# Side-chain changes in a minibinder against an IS200-like transposase domain

The binder covered a patch of β-strands, together with the loops and helical residues around it, on a bacterial transposase IS200-like domain-containing protein. This surface offered both aromatic side chains and exposed backbone groups.

Target sequence: MTTNIDGDIWYWHHNMSECYYHIQLTIKYRKSLFNKQTEDKLLETIRGFKERYAIEISHVGFDKNHVHILCRFLPKYSGGQVIKLIKSITAKMVFKDLPEVKKQLWGGEFWTDGYYMATVSGRGDKTIIEKYIENQGRKEDIHQLKLFEI

Starting minibinder, 70 residues: MSALEKLEKLMKEAGVLNAKKQIEANKKEAKKDGGKEDFISQMKAPLIANPKKVDKEEYLKAVKEAAKEL

Structure prediction before any mutation:
Amino acid sequence: MTTNIDGDIWYWHHNMSECYYHIQLTIKYRKSLFNKQTEDKLLETIRGFKERYAIEISHVGFDKNHVHILCRFLPKYSGGQVIKLIKSITAKMVFKDLPEVKKQLWGGEFWTDGYYMATVSGRGDKTIIEKYIENQGRKEDIHQLKLFEI
Amino acid sequence: MSALEKLEKLMKEAGVLNAKKQIEANKKEAKKDGGKEDFISQMKAPLIANPKKVDKEEYLKAVKEAAKEL
Repeated sequence: MTTNIDGDIWYWHHNMSECYYHIQLTIKYRKSLFNKQTEDKLLETIRGFKERYAIEISHVGFDKNHVHILCRFLPKYSGGQVIKLIKSITAKMVFKDLPEVKKQLWGGEFWTDGYYMATVSGRGDKTIIEKYIENQGRKEDIHQLKLFEI
Repeated sequence: MSALEKLEKLMKEAGVLNAKKQIEANKKEAKKDGGKEDFISQMKAPLIANPKKVDKEEYLKAVKEAAKEL
């Protein structure tokens, strides 16, 4: 077993690589903002996170005004740092490229201050989010989660 | 145990990171806008991520009881 810094980093990443997380964010109050253009802009922005920030977002789901994100990231990040980065970059790009969305939001905020973040007990794939729909058992009574693999 | 403490315990069992901080952030948001319904909607997320680690009825009851304290 190697114990040098490089070996410790490899061991830590290898054994601590279970950094899959489910994040849920809430879009501020305007139902008309959940259109395809906004979803496409969010997806486009998120695709760049792996290269730019070492945050690998594998799945994104849309559920009314909630956005569900399945991701992993290097252990150097705190969960709070990841939430802040996702919120700030995605809001900036939505407002830049879809300024009509900014005009519709009171106070100029795309995301609410709240969030959800937890470890994922299963492997990080889309079936975890799909199980949410199945566990609710009300497909015709509720909006369907629109899941995108990224 | 208070409603908020019970919710925090269930969230920790479901793998929620920094459950107390998340509850506090979601309470602040609900107090600004949206009220109890938005709090309950946001706090349902553990049923998605770790459905085997939360009893659905018990968890939803805890969320609704905590929402009364807003």

All structures were computed, and each outcome reflects how a structure prediction model scored the interface, not a measurement.

In the starting model, binder loop residues G15 to L17 ran along target residues Y116 to T119. Binder helix 2 lay against the target loop from T112 to Y115, and helix 3 covered target H22, Q24 and Y116. Each mutant was made from, and compared with, the best design at that point, called the parent sequence. All changes were in the binder.

## A25->Y and K56->L

The mutant carrying A25->Y and K56->L was far inferior by the score. In helix 2, A25 had rested against target Y115, whereas K56 in helix 4 had no stable partner. The mutant could not be placed reliably, so crowding by the much larger tyrosine was only a possible explanation.

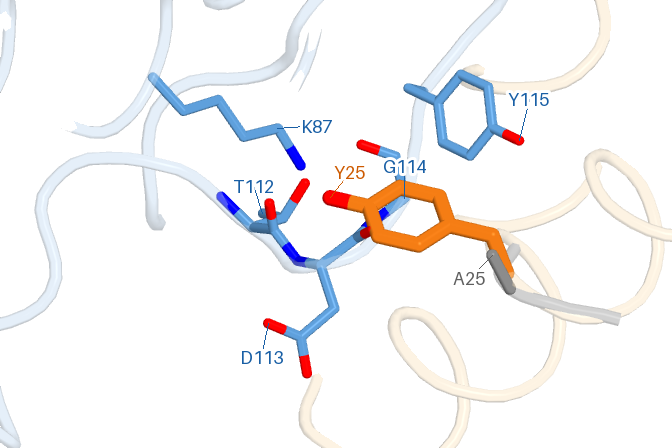
A25->Y overlaid on the parent pose near target D113 and Y115, with the old side chain gray, the new one orange and target residues blue. The close-ups each come from a single predicted structure, whose polar contacts are dashed; the text counts only contacts that most of the models share.

## V16->I and Q22->N

Together, V16->I and Q22->N were predicted to destabilize the complex severely. V16 had touched target Y116 and A118, while Q22 in helix 2 lay along target Y115 to M117 and hydrogen-bonded to the M117 backbone. No dependable binding mode emerged. Asparagine, one methylene shorter, may have fallen short of that backbone.

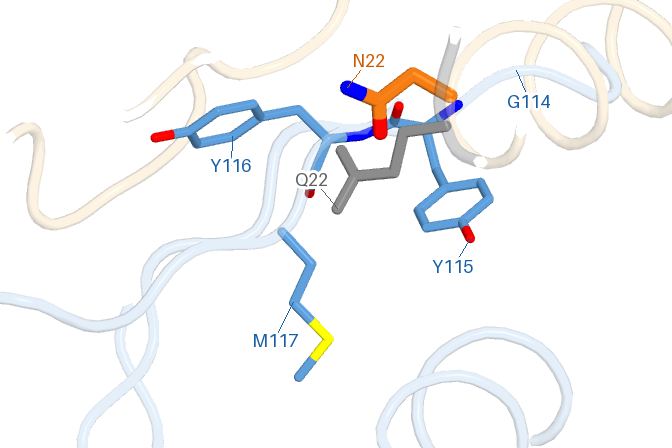
Q22->N overlaid on the parent pose beside target Y115, Y116 and M117.

## S41->H and A49->V

Combining S41->H with A49->V gave a mutant that was inferior by the score. In helix 3, H41 retained serine's hydrogen bond to target H66, and V49 kept target H22 but exchanged Y116 for V120. Binder Q42 and A45 each lost a contact with target Q24, suggesting that the added bulk shifted the helix.

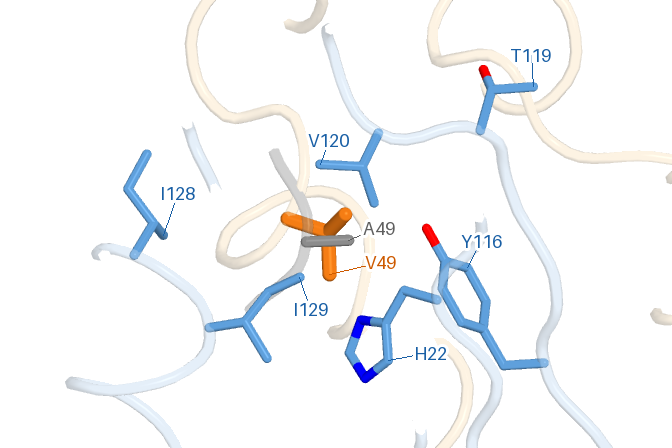
A49->V among target H22, Y116 and V120.

## I48->Y and A49->N

With I48->Y and A49->N, a large destabilization was predicted. I48 had contacted target H22 and Y132, and A49 had contacted target H22 and Y116. A larger ring and a polar amide may have fitted poorly among these aromatic residues, but the mutant's placement was too uncertain to tell.

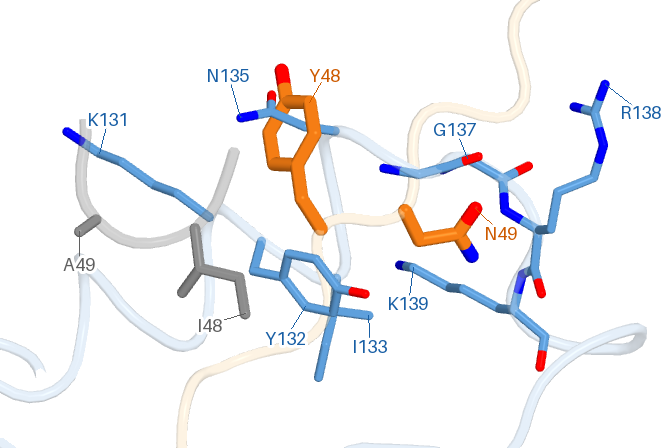
I48->Y and A49->N overlaid on the parent pose, with target Y132, N135 and Q136.

## L17->H and N26->L

The changes L17->H and N26->L left the design far inferior by the score. L17 had made nonpolar contacts with target Y21 and M117, and N26 in helix 2 had hydrogen-bonded to the backbone of target Y115. The model found no convincing arrangement. Histidine's polarity, or leucine's inability to replace the amide's bond, could have been responsible.

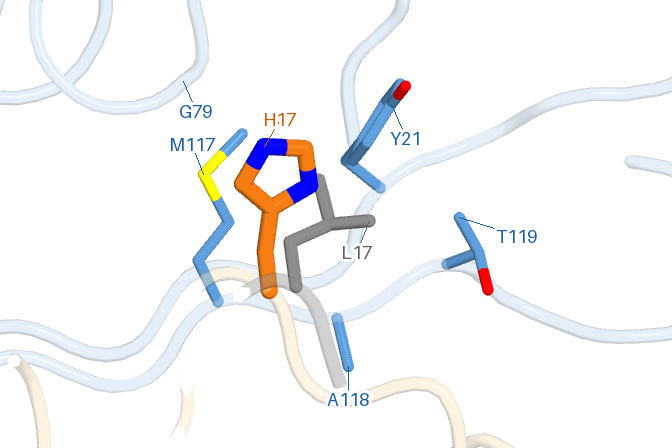
L17->H near target Y21, M117 and T119.

## Q22->D and A45->T

Introducing Q22->D and A45->T was predicted to destabilize the complex greatly. Q22 had reached the backbone of target M117, and A45 in helix 3 had sat against target Q24 and Y116. New contacts could not be assigned with confidence. Aspartate is shorter than glutamine and lacks its hydrogen-bond donor, while threonine adds a branch, so either might have disturbed the fit.

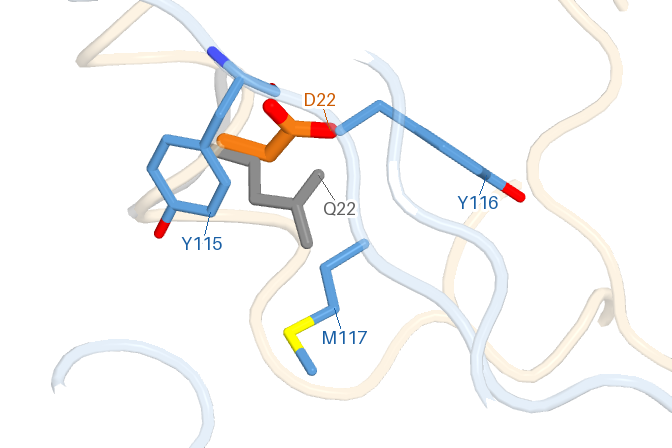
Q22->D overlaid on the parent pose along target Y115 to M117.

## V16->Q and L17->E

By the score, the mutant with V16->Q and L17->E was far inferior. The two original loop residues had together covered target Y21 and Y116 to A118. Their polar replacements presumably suited this largely nonpolar patch poorly, although no trustworthy pose was available to confirm it.

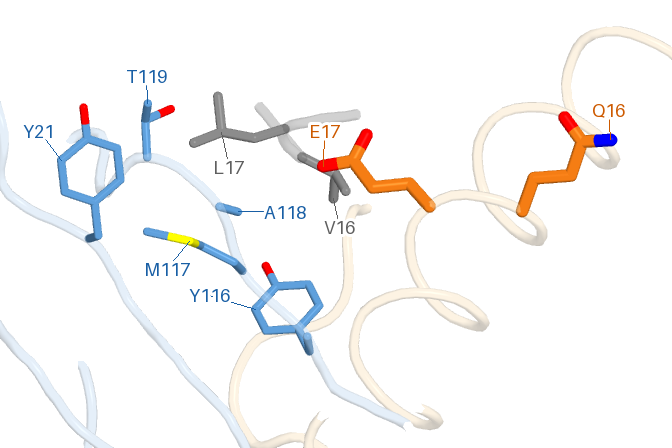
V16->Q and L17->E overlaid on the parent pose near target Y21, Y116 and M117.

## Q22->V and K32->N

The pair Q22->V and K32->N was predicted to destabilize the complex. V22 touched only target Y115, and its side chain could not hydrogen-bond to the target M117 backbone. N32 lost lysine's salt bridge to target D113, although binder K28 formed one instead. Either loss along helix 2 could have contributed.

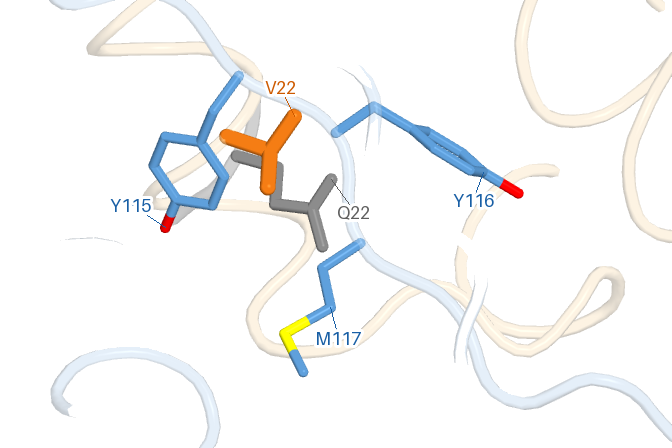
Q22->V beside target Y115, Y116 and M117.

## L17->K and Q42->M

The L17->K and Q42->M mutant was inferior to the parent sequence by the score. K17 kept neither leucine's packing nor its backbone pairing with target M117. In helix 3, M42 lay against target Q24, Y115 and Y116 but lacked glutamine's hydrogen bonds to Q24, T26 and the Y115 backbone. Both sites appeared to have lost the chemistry that matched their surroundings.

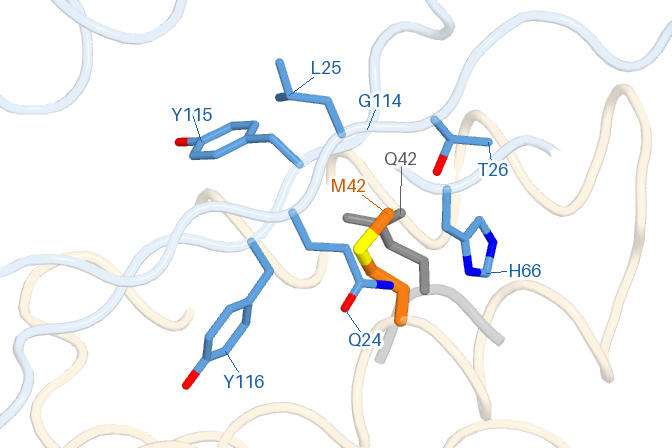
Q42->M among target Q24, T26 and Y115.

## K44->A and P46->A

Together, K44->A and P46->A were predicted to stabilize the complex, and this mutant became the parent sequence. Position 44 had no persistent target contact before or after, and A46 touched target Y116 as proline had. Binder A49 exchanged target Y116 for I129, while binder Q42 and N50 lost some hydrogen bonding, so the contacts did not explain the gain. Alanine favors helices and may have made helix 3 more regular.

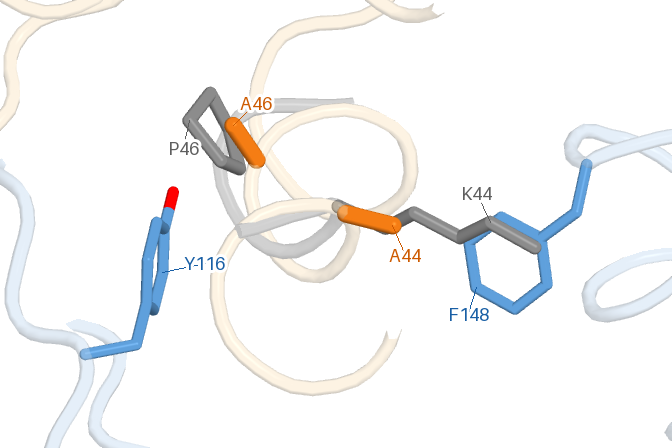
K44->A and P46->A with target Y116 and F148.

## Q22->L and A25->T

The mutant bearing Q22->L and A25->T was far inferior by the score. Both original residues had leaned on target Y115, and the mutant had no reliable pose. Like the other replacements for Q22, leucine probably could not reproduce the bond to the target M117 backbone, and threonine may also have crowded Y115.

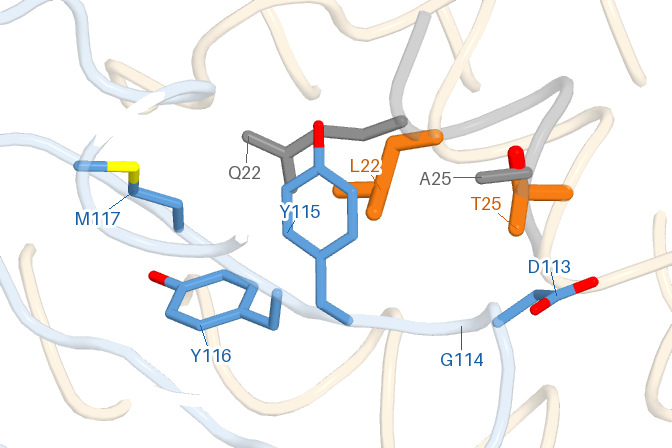
Q22->L and A25->T along target D113 to M117.

## L17->V and M43->L

With L17->V and M43->L, the design was superior by the score, and both changes joined the parent sequence. V17 preserved the packing against target Y21 and M117 and the backbone pairing with M117, while touching A118 in place of T119. L43, like methionine, only grazed target Y115. Helix 2 gained contacts with target D113 and a salt bridge from binder K32 to target E109. Valine is nonpolar and favors extended backbones, which may have suited this strand pairing, but neither change was tested alone.

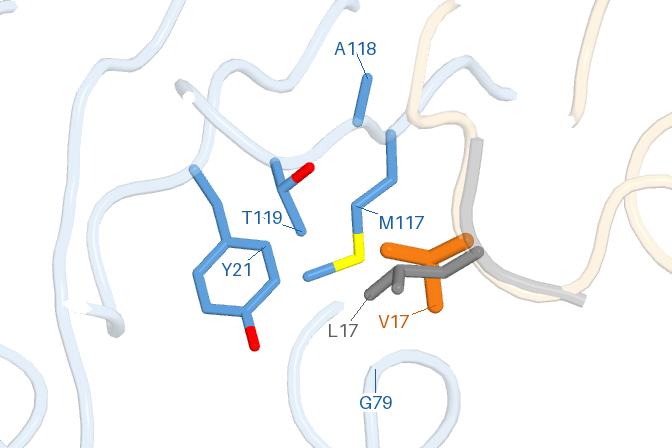
L17->V beside target Y21, M117 and A118.

## V17->S and A45->V

Destabilization was predicted for V17->S combined with A45->V. S17 still paired with target M117 but no longer reached Y21 or A118. V45 kept alanine's partners, yet binder S41 and Q42 lost their backbone hydrogen bonds to target Q24. Reduced nonpolar contact in the loop and a displaced helix 3 were both plausible causes.

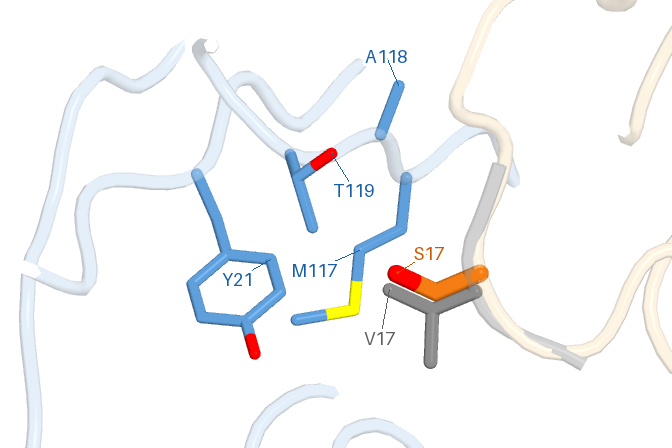
V17->S near target Y21, M117 and A118.

## A46->V and A49->S

The changes A46->V and A49->S left the score essentially unchanged and were not carried forward. V46 remained against target Y116. S49 still touched target H22 and replaced alanine's packing against Y116 with a hydrogen bond. These helix 3 positions seemed to tolerate modest substitutions.

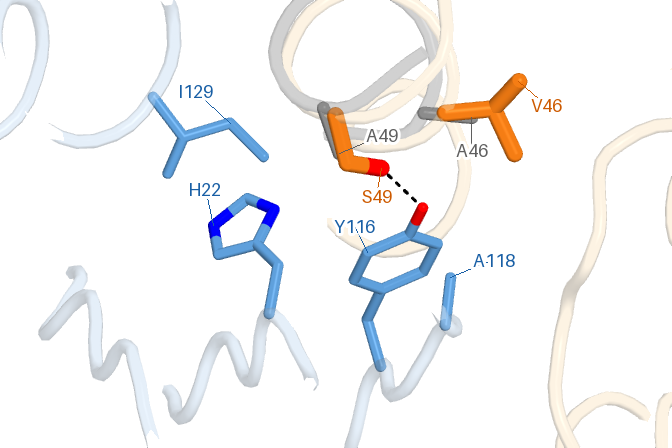
A46->V and A49->S with target H22 and Y116.

## Q42->L and K64->I

Pairing Q42->L with K64->I was predicted to destabilize the complex strongly. L42 contacted target Q24, H66, Y115 and Y116 but gave up the hydrogen bonds to Q24 and T26. The salt bridge between binder E29 and target K28 also disappeared. Position 64 in helix 4 had no lasting target contact in either form, making loss of the glutamine amide the likelier cause.

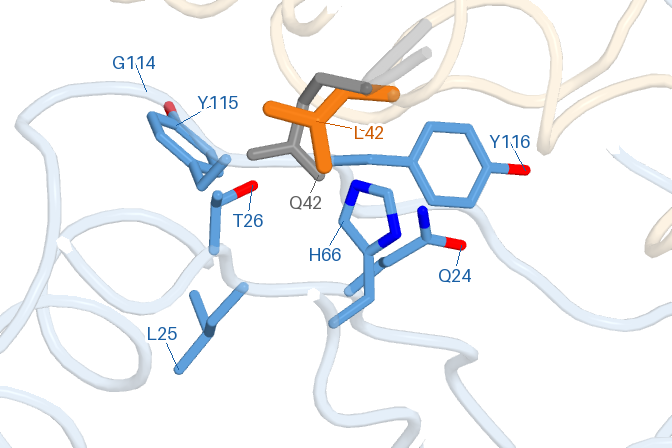
Q42->L among target Q24, T26, H66 and Y116.

## A49->Y and N50->L

The mutant with A49->Y and N50->L was about level with the parent sequence by the score and was not adopted. Y49 left target H22 and Y116 for the helical residues D125, I128 and I129. In the loop after helix 3, L50 lost asparagine's hydrogen bond to the target T119 backbone. The new packing may have offset these losses.

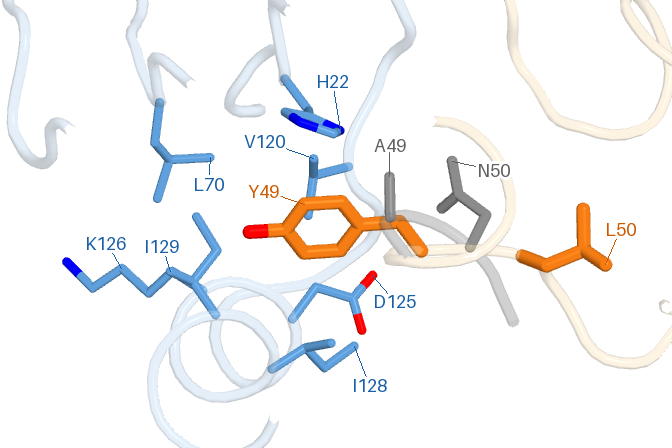
A49->Y and N50->L near target H22, D125, I128 and I129.

## A45->L and I48->L

By the score, A45->L with I48->L was inferior. L45 kept target Y116 but moved from Q24 to H22 and Y132, the former partners of binder I48. L48 kept target Y132 and traded H22 for I128 and I129. Binder V16 lost target Y116 and helix 2 lost contacts with target D113, suggesting that the binder had shifted to accommodate the leucines.

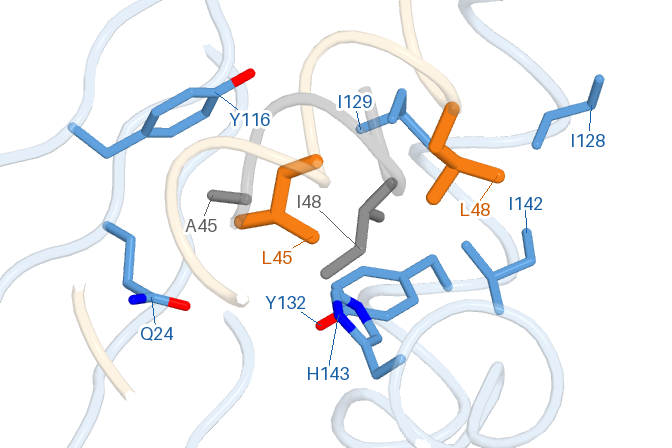
A45->L and I48->L with target Y116, I128, I129 and Y132.

## A45->W and K64->V

The combination of A45->W and K64->V was predicted to destabilize the complex. W45 added target H68 and Y132 to alanine's contacts, and V64 brushed target F148. However, binder S41 and Q42 lost their backbone bonds to target Q24, and binder V16 lost target Y116. The large indole may have gained contacts by wedging other residues away.

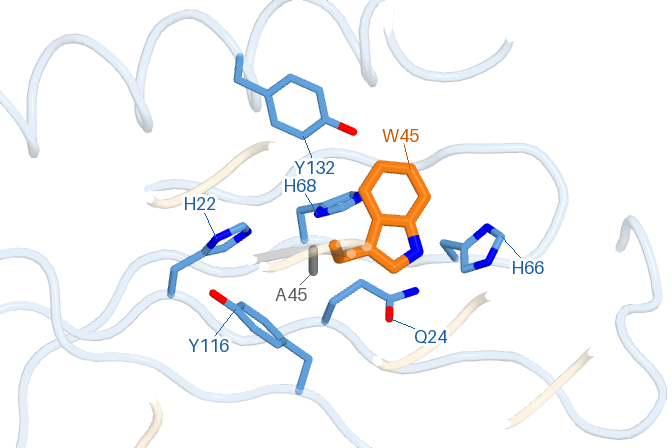
A45->W among target Q24, H68, Y116 and Y132.

## A45->L and P51->L

Introducing A45->L and P51->L made the design far inferior by the score. L45 reached target H68 and Y132 as well as Q24 and Y116, but binder V16, E29 and D33 lost packing against target Y116, D113 and K28, respectively. Neither residue at loop position 51 engaged the target consistently. Losing the proline's rigidity may have compounded the bulk at position 45.

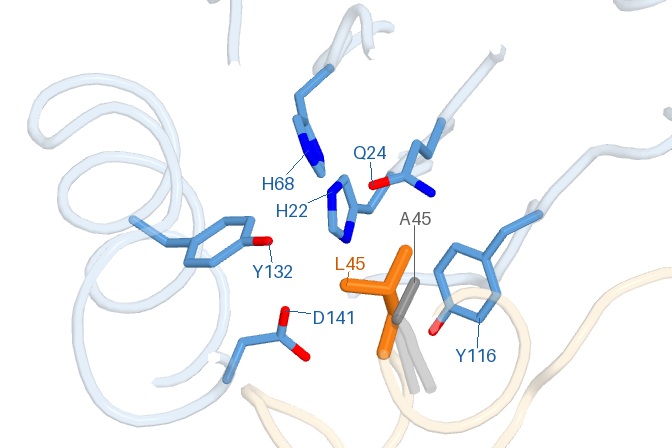
A45->L among target Q24, H68, Y116 and Y132.

## The final design

The best design carried L17->V, M43->L, K44->A and P46->A. It was far superior to the starting design by the score, and its interface was predicted with confidence.

Final sequence: MSALEKLEKLMKEAGVVNAKKQIEANKKEAKKDGGKEDFISQLAAALIANPKKVDKEEYLKAVKEAAKEL

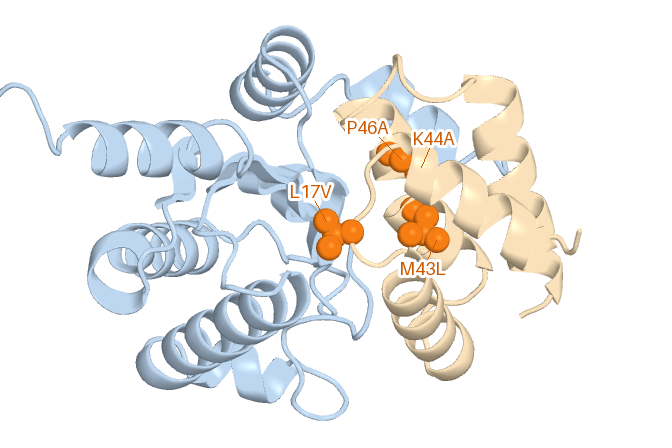
The final complex, with the target pale blue, the binder pale orange and the side chains that differ from the start as orange spheres.

## What the predictions favored

Because changes came in pairs, preferences at single positions remained inferences. The predictions favored a nonpolar loop at binder positions 16 and 17, with valine or leucine at 17 covering target Y21 and pairing with the M117 backbone. They also favored glutamine at binder positions 22 and 42, the first bonding to the target M117 backbone and the second to target Q24 and T26. Every mutant that replaced either glutamine, or put a polar residue at 17, was inferior by the score.

In helix 2, the favored design kept a small residue at 25, asparagine at 26 against the target Y115 backbone, and lysines facing target E109 and D113. Helix 3 fared best without its proline, with alanine at 45 and isoleucine at 48, while position 49 accepted serine or tyrosine in some combinations. The predictions argued against enlarging binder A25 or A45, and against gaining local packing at the expense of hydrogen bonds to the target's strands.